# Mutating a nanobody against an anti-sigma factor antagonist

The starting design is a 116-residue nanobody, and its target is an anti-sigma factor antagonist from the Terrabacteria group of bacteria, possibly just one domain of that protein. Every structure here is a model, and every outcome is a prediction based on the modeled interface, with nothing measured.

Target sequence: MGLEVNMCIKQDTVFTRFKGELDEMSVTDIRAKLCEILRKYDVKNIVFNMRDLSFMDSTGIGMIIGRYNQVKEKCGKIILCDLNQNIEKIIVMSGLLKICTLRDSEASARWFLGL

Starting nanobody: EVQLVESGGGLVQAGGSLRLSCAASGSIFDAFIMGWYRQAPGKQRVVVASIFAGGFIMYSNSVKGRFTISRDNAKNTVYLQMNSLKPEDTAVYYCWLLDISGIEYWGQGTQVTVSS

Backbone model:
Amino acid sequence: MGLEVNMCIKQDTVFTRFKGELDEMSVTDIRAKLCEILRKYDVKNIVFNMRDLSFMDSTGIGMIIGRYNQVKEKCGKIILCDLNQNIEKIIVMSGLLKICTLRDSEASARWFLGL
Amino acid sequence: EVQLVESGGGLVQAGGSLRLSCAASGSIFDAFIMGWYRQAPGKQRVVVASIFAGGFIMYSNSVKGRFTISRDNAKNTVYLQMNSLKPEDTAVYYCWLLDISGIEYWGQGTQVTVSS
């Protein structure tokens, strides 16, 4: 139980891949890293790959929302991909689709962003 | 700027109940999430319950079935009804608001103490 995170920057996009649980025990590191990447680098888009995400609570949702202002200021997008049925339900019910775009996969996300 | 004012904390016997209130004041446009965190002595602040603008609710496992969060949108106020209180619920409880721009607002906290 915990979270493993893989981050990779390609062009103006950071790909963030989760394995495990996105909750209050795991969000502080991710928030800090994403905040730094958006501040220091020419990165405007975030892709969250949720294929291996088993759990997400309101703290995890808050971490995602907290990136919206930084991304919007750069005219970028937040994309969520590879959702399983349980995570998709949380994404829909939480209202995250007001600020995030869903794609089926990282490949679809790359196509959408013109990468 | 948003200010959050908590009330309702205090000392209670195990098995008892308390109701916390948090009123948001100031300029607020789009509260996305409102909720409650708590911080026990020597521990990190953790989420207890959250309510989203559309009415979706999430609870931590430690309080499910005992605590109920609710919201009065006309008064911009969130409540936490805390039943069947246990000594391990002793903590400072903080009201929390996340707006759609990702800005977090925190109350000053209210002490809840549950004696055995």

Residues are numbered sequentially along each chain, without an antibody numbering scheme. The nanobody sits against a largely helical patch of the target. In CDR1, its F32 and I33 both lie against target I65. In CDR2, its S50 hydrogen bonds to target S58, while F52, F56 and M58 together cover target D57, S58, I61, M93 and S94. In CDR3, its L98 rests on target G62 and I65, and I100 on target I99. The framework joins in too, with Y37 hydrogen bonding to target T59 and V46 touching target E24.

Each round mutates the best design so far and is compared with it. Mutations always refer to the nanobody.

Round 1. L98I changes the CDR3 leucine that rests on target G62 and I65. The variant outperforms the starting design in silico, so the mutation is kept. Isoleucine touches the same residues, and new contacts appear nearby, between binder F32 and target L96 and between binder I33 and target I61. Leucine and isoleucine are the same size but branch at different points, so the gain probably comes from shape, which may let CDR1 settle closer to the target.

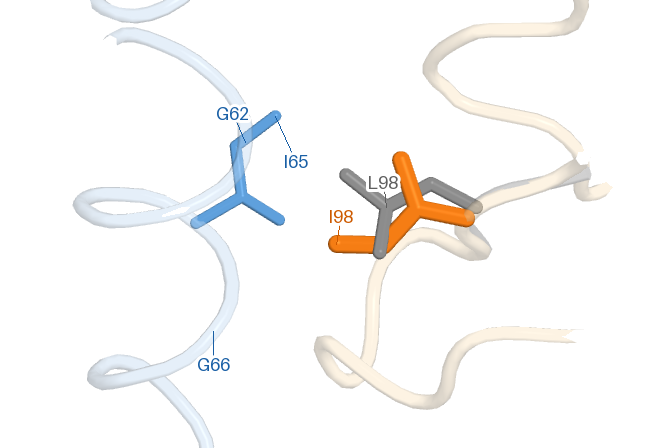
L98I beside target G62, I65 and G66, with the old side chain in gray, the new one in orange and target residues in blue. Dashes in these pictures mark polar contacts in a single prediction; the text goes by what most predictions agree on, which may be fewer bonds.

Round 2. F52L replaces the CDR2 phenylalanine that lies across target S58, I61 and S94. In silico, it underperforms the best design so far by a wide margin. The model cannot place this variant on the target with confidence, so there are no new contacts to read. Leucine is still hydrophobic, which suggests that the site also needs the reach and flat face of a ring.

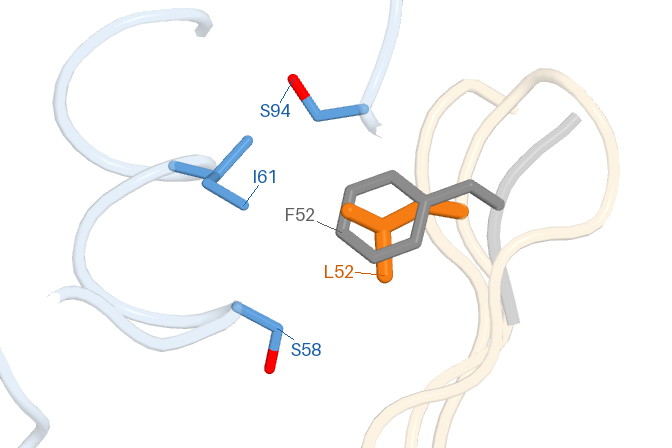
F52L with target S58, I61 and S94.

Round 3. F52Y and D99E come together. The first alters the same ring over target S58, I61 and S94, and the second lengthens a CDR3 aspartate that only grazes target I65. The pair outperforms the best design so far in silico, and both are carried forward. Y52 stays against target I61 and S94 and now hydrogen bonds to S58, while E99 remains at the margin. Binder W96 also comes to rest on target S58, although binder M58 leaves that serine and F32 leaves target L96. Keeping the ring while adding a polar partner for the serine is a plausible explanation, but neither mutation is tested alone, so the credit cannot be assigned.

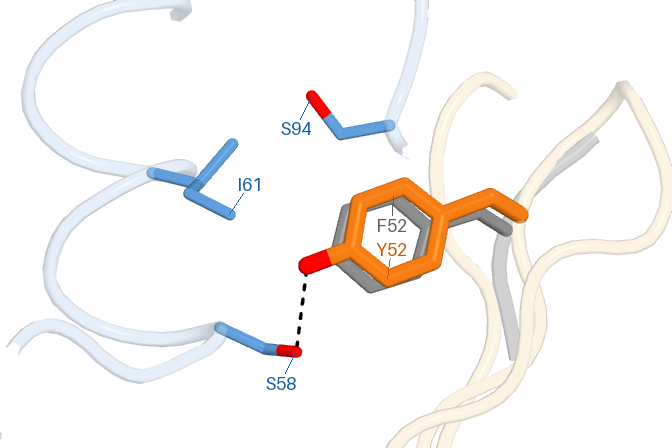
F52Y with target S58, I61 and S94.

Round 4. F32T is paired with G102V. The CDR1 phenylalanine covers target I65, S94 and G95, and the CDR3 glycine just brushes target I65 and G66. This variant badly underperforms in silico and is dropped. No reliable binding pose emerges. Threonine removes a broad hydrophobic surface, while valine could crowd the target or strain a loop that relies on glycine's flexibility. This round cannot separate those effects.

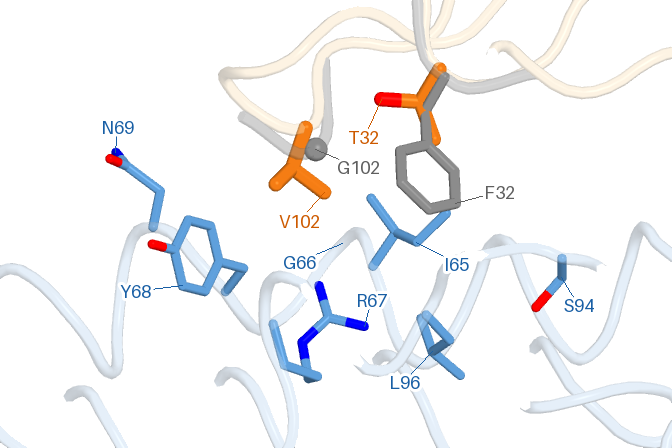
F32T and G102V laid onto the earlier design's pose, with target residues including I65, G66, N69 and S94.

Round 5. I98F puts an aromatic ring in place of the CDR3 isoleucine on target G62 and I65. It underperforms the best design so far in silico, and isoleucine stays. The ring keeps those contacts and extends to target G66, but binder F32 loses target S94 and binder V46 loses target E24. Glycines leave a shallow patch on a helix that a side chain can approach closely. A residue this bulky may prop the nanobody away from its other contacts.

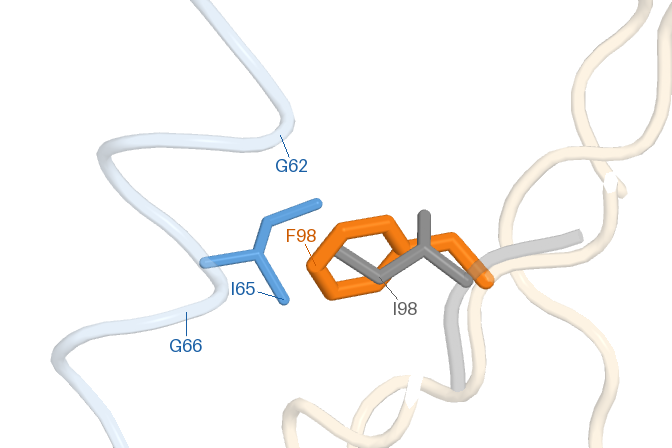
I98F with target G62, I65 and G66.

Round 6. I98T swaps the same isoleucine, still on target G62 and I65, for a smaller, polar residue. The result underperforms in silico and is set aside. Threonine reaches target I65 but no longer covers G62, and binder F32 again slips off target S94. Threonine branches at the same carbon as isoleucine, so branching alone is apparently not enough. The position seems to suit a medium-sized hydrocarbon side chain.

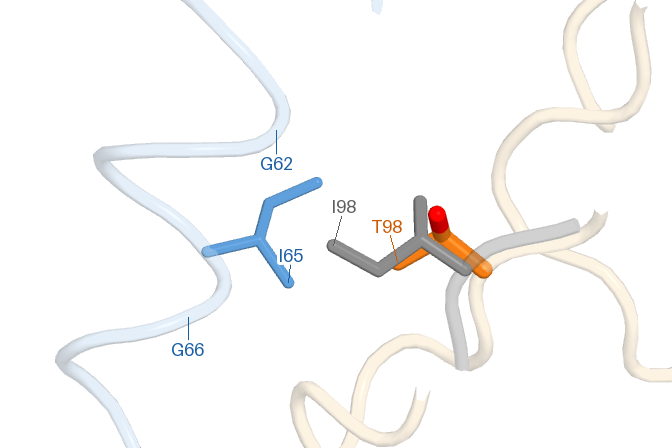
I98T with target G62, I65 and G66.

Round 7. I33L and S101A are made together. In CDR1, I33 lies against target I61 and I65, and in CDR3, S101 lightly touches target I65 and N69. The combination underperforms heavily in silico, and neither mutation is kept. L33 contacts target S58 instead of the isoleucines, and A101 only skims N69. Binder F32 regains target L96, but binder F56 loses target S94 and binder I100 loses target I99. Giving up hydrophobic packing for contact with a serine looks like a poor trade, though the missing hydroxyl at position 101 could also matter.

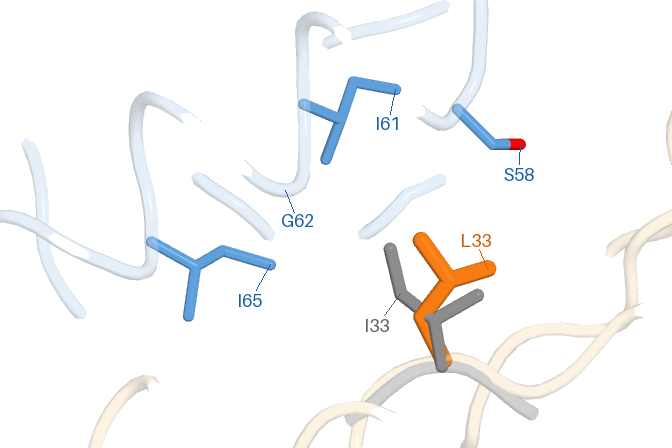
I33L with target S58, I61, G62 and I65.

Round 8. F32T now appears alone, replacing the CDR1 ring on target I65, S94 and G95. It underperforms the best design so far by a long way in silico. Threonine makes only glancing contact with I65 and S94. The change also reaches CDR2, where Y52 loses its hydrogen bond to target S58 and F56 loses target S94. F32T is therefore enough for a large predicted loss without G102V, probably because the ring both covers the target and steadies the neighboring loop.

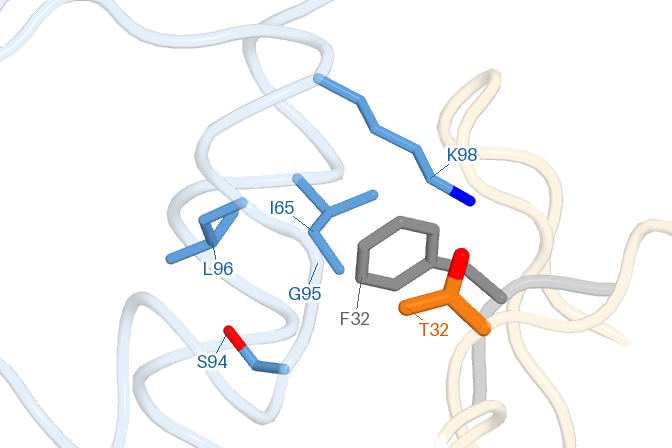
F32T with target I65, S94, G95, L96 and K98.

Round 9. E104Y changes a CDR3 glutamate whose only contact is a faint one with target R31. In silico, the variant underperforms sharply and is discarded. It has no dependable pose, and the original contact is too slight to explain that. A negative charge near the arginine may help from a distance, or the glutamate may support the shape of CDR3.

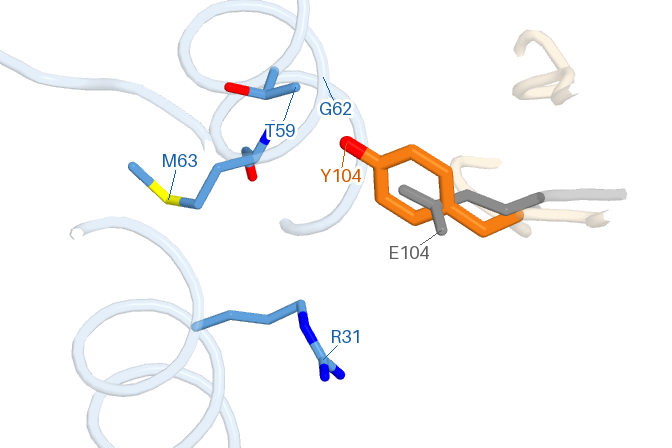
E104Y with target R31, T59, G62 and M63.

Round 10. G54N adds a side chain to a CDR2 glycine that has no consistent contact with the target. The variant outperforms in silico and becomes the best design so far. N54 hydrogen bonds to the backbone of target M93, while binder F32 gives up its contact with target S94. M93 lies near the end of a helix, where backbone carbonyls often lack partners, and the asparagine amide may supply one. Asparagine also tolerates many of the backbone angles that glycine adopts in turns.

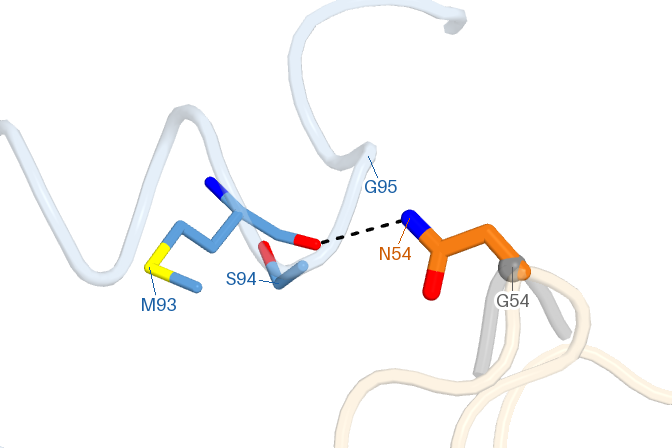
G54N with target M93, S94 and G95.

Round 11. F32I replaces the CDR1 ring, now resting on target I65 and G95, with a branched hydrophobic side chain. It underperforms the best design so far in silico, so phenylalanine remains. Isoleucine holds on to I65 but loses G95, and binder W96 comes off target S58. The likely problem is reach, since the shorter side chain cannot span the gap from the target's helix to the loop at G95.

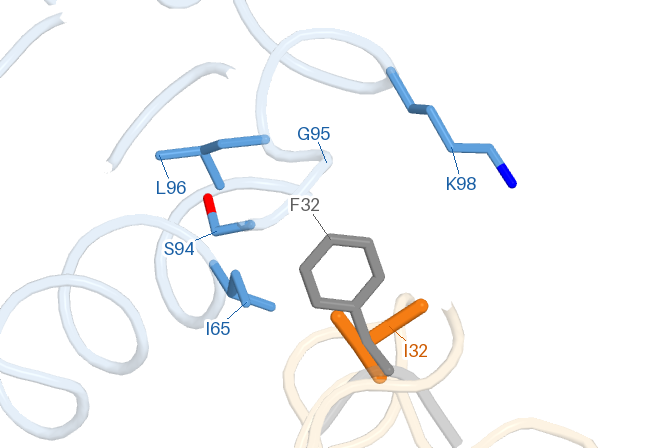
F32I with target I65, S94, G95, L96 and K98.

Round 12. N54L exchanges the CDR2 asparagine, hydrogen bonded to the backbone of target M93, for a nonpolar residue of similar size. In silico it underperforms by a large margin, and N54 is retained. Leucine cannot make the hydrogen bond and only grazes target G95. Binder F32 recovers target S94, but that does not compensate. The benefit of asparagine thus seems to come from its amide, and perhaps its fit in the turn, more than from filling space.

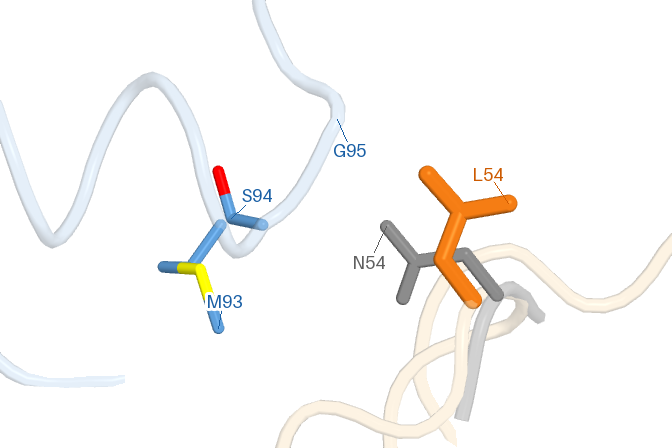
N54L with target M93, S94 and G95.

Round 13. F32L puts leucine in place of the CDR1 phenylalanine on target I65 and G95. This one underperforms severely in silico and is not kept. Like isoleucine, leucine touches I65 and misses G95, and the contacts do not explain why it fares worse. With threonine, isoleucine and leucine all falling short, the site appears to need the breadth of the ring.

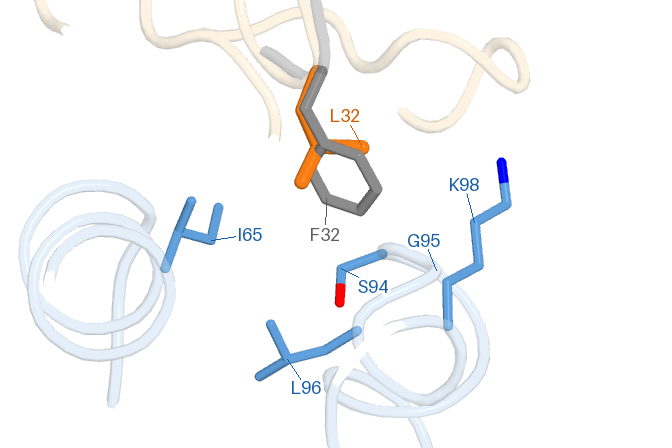
F32L with target I65, S94, G95, L96 and K98.

Round 14. E104R reverses the charge of the CDR3 glutamate, which has no stable target contact in the best design so far. The variant greatly underperforms in silico, and glutamate stays. R104 sits close to target R31, bringing positive charges together. The framework contacts also shift: binder R45 forms a salt bridge with target E24 and V47 moves from target D57 to T59, while Y37 loses its hydrogen bond to T59 and Q44 leaves E24. Repulsion may contribute, but neutral tyrosine also fares poorly here, so losing the glutamate itself is probably part of the cost.

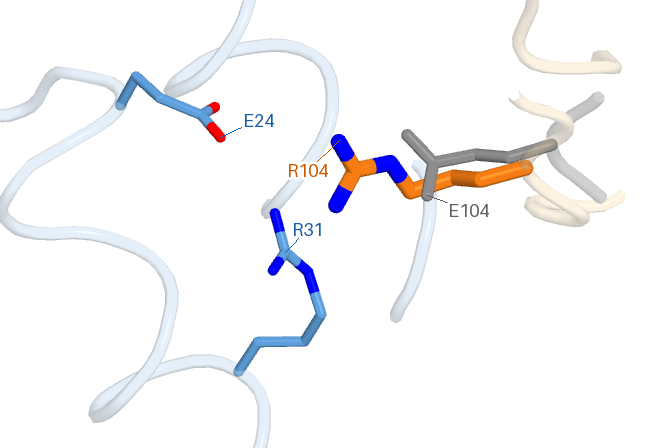
E104R with target E24 and R31.

Round 15. S50G removes the CDR2 side chain that hydrogen bonds to target S58. In silico, the variant strongly underperforms the best design so far and is dropped. Glycine hardly reaches S58, and binder W96 loses that serine too. In the framework, Q44 leaves target E24 and V47 leaves target D57. The small hydroxyl seems to help hold this whole side of the nanobody in position, though glycine's extra flexibility could add to the loss.

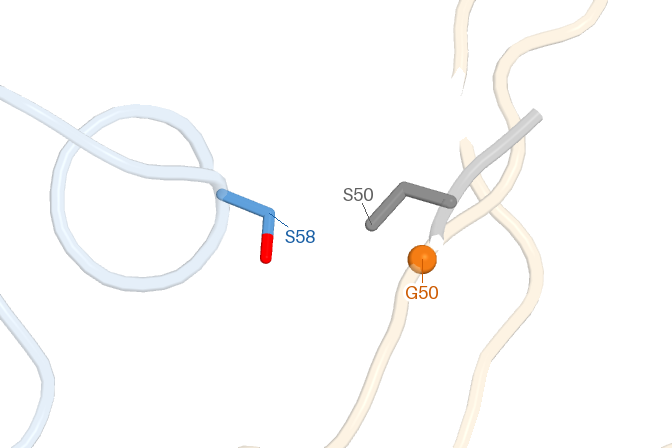
S50G with target S58.

Round 16. I33W and Y52Q are combined. The CDR1 isoleucine lies against target I65, and the CDR2 tyrosine hydrogen bonds to target S58 while covering I61 and S94. Together the mutations underperform drastically in silico, and both are discarded. The model finds no convincing pose. Tryptophan may be too large for position 33, and glutamine can hydrogen bond but lacks the ring at position 52. Either or both could be responsible.

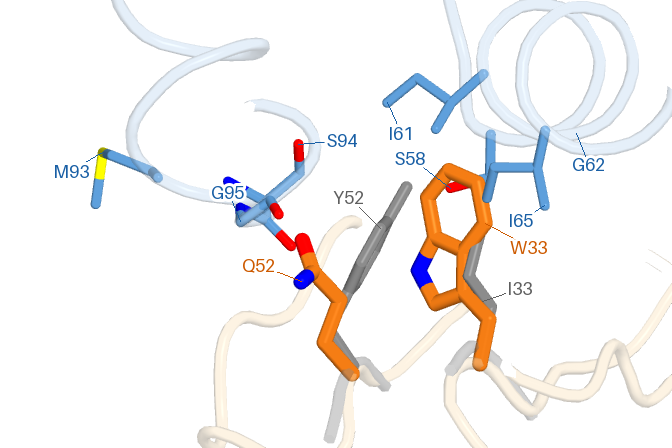
I33W and Y52Q laid onto the earlier design's pose, with target residues including S58, I61, I65 and S94.

The best design overall is the one from round 10, carrying F52Y, G54N, L98I and D99E. It far outperforms the starting design in silico, and its interface is modeled with confidence.

Final nanobody: EVQLVESGGGLVQAGGSLRLSCAASGSIFDAFIMGWYRQAPGKQRVVVASIYANGFIMYSNSVKGRFTISRDNAKNTVYLQMNSLKPEDTAVYYCWLIEISGIEYWGQGTQVTVSS

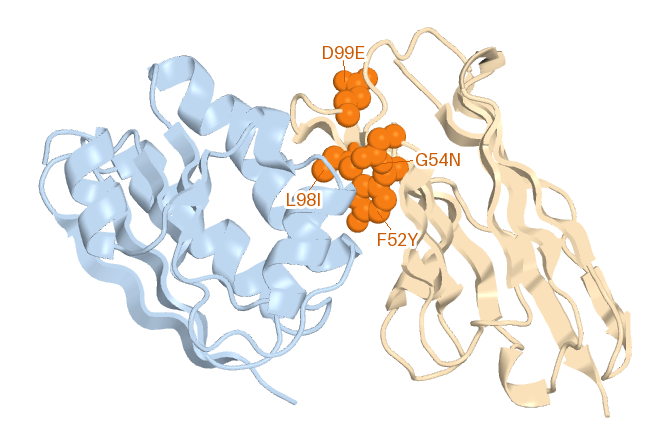
The whole final complex, with the target in pale blue, the nanobody in pale orange and the side chains that differ from the start as orange spheres.

On this target, the predictions favor closely fitted hydrophobic side chains around target I61, G62 and I65. That means phenylalanine at binder position 32, spanning target I65 and G95, and isoleucine at 98, where both a bulkier ring and a smaller polar residue do worse. Isoleucine at 33 and an aromatic ring at 52 also look worth keeping, although position 33 is only ever changed alongside another.

Around that core, the predictions favor well-placed hydrogen bonds: from binder S50 and Y52 to target S58, and from binder N54 to the backbone of target M93. The final model also has binder Y37 bonding to target T59, the backbone of S101 bonding to target N69, F56 against target M93 and S94, and I100 against target K98 and I99, though none of these is tested on its own. The changes to avoid are swapping the ring at 32 or 52 for a smaller side chain, removing the polar group at 50 or 54, and replacing E104, on the side facing target R31, with an aromatic or positively charged residue.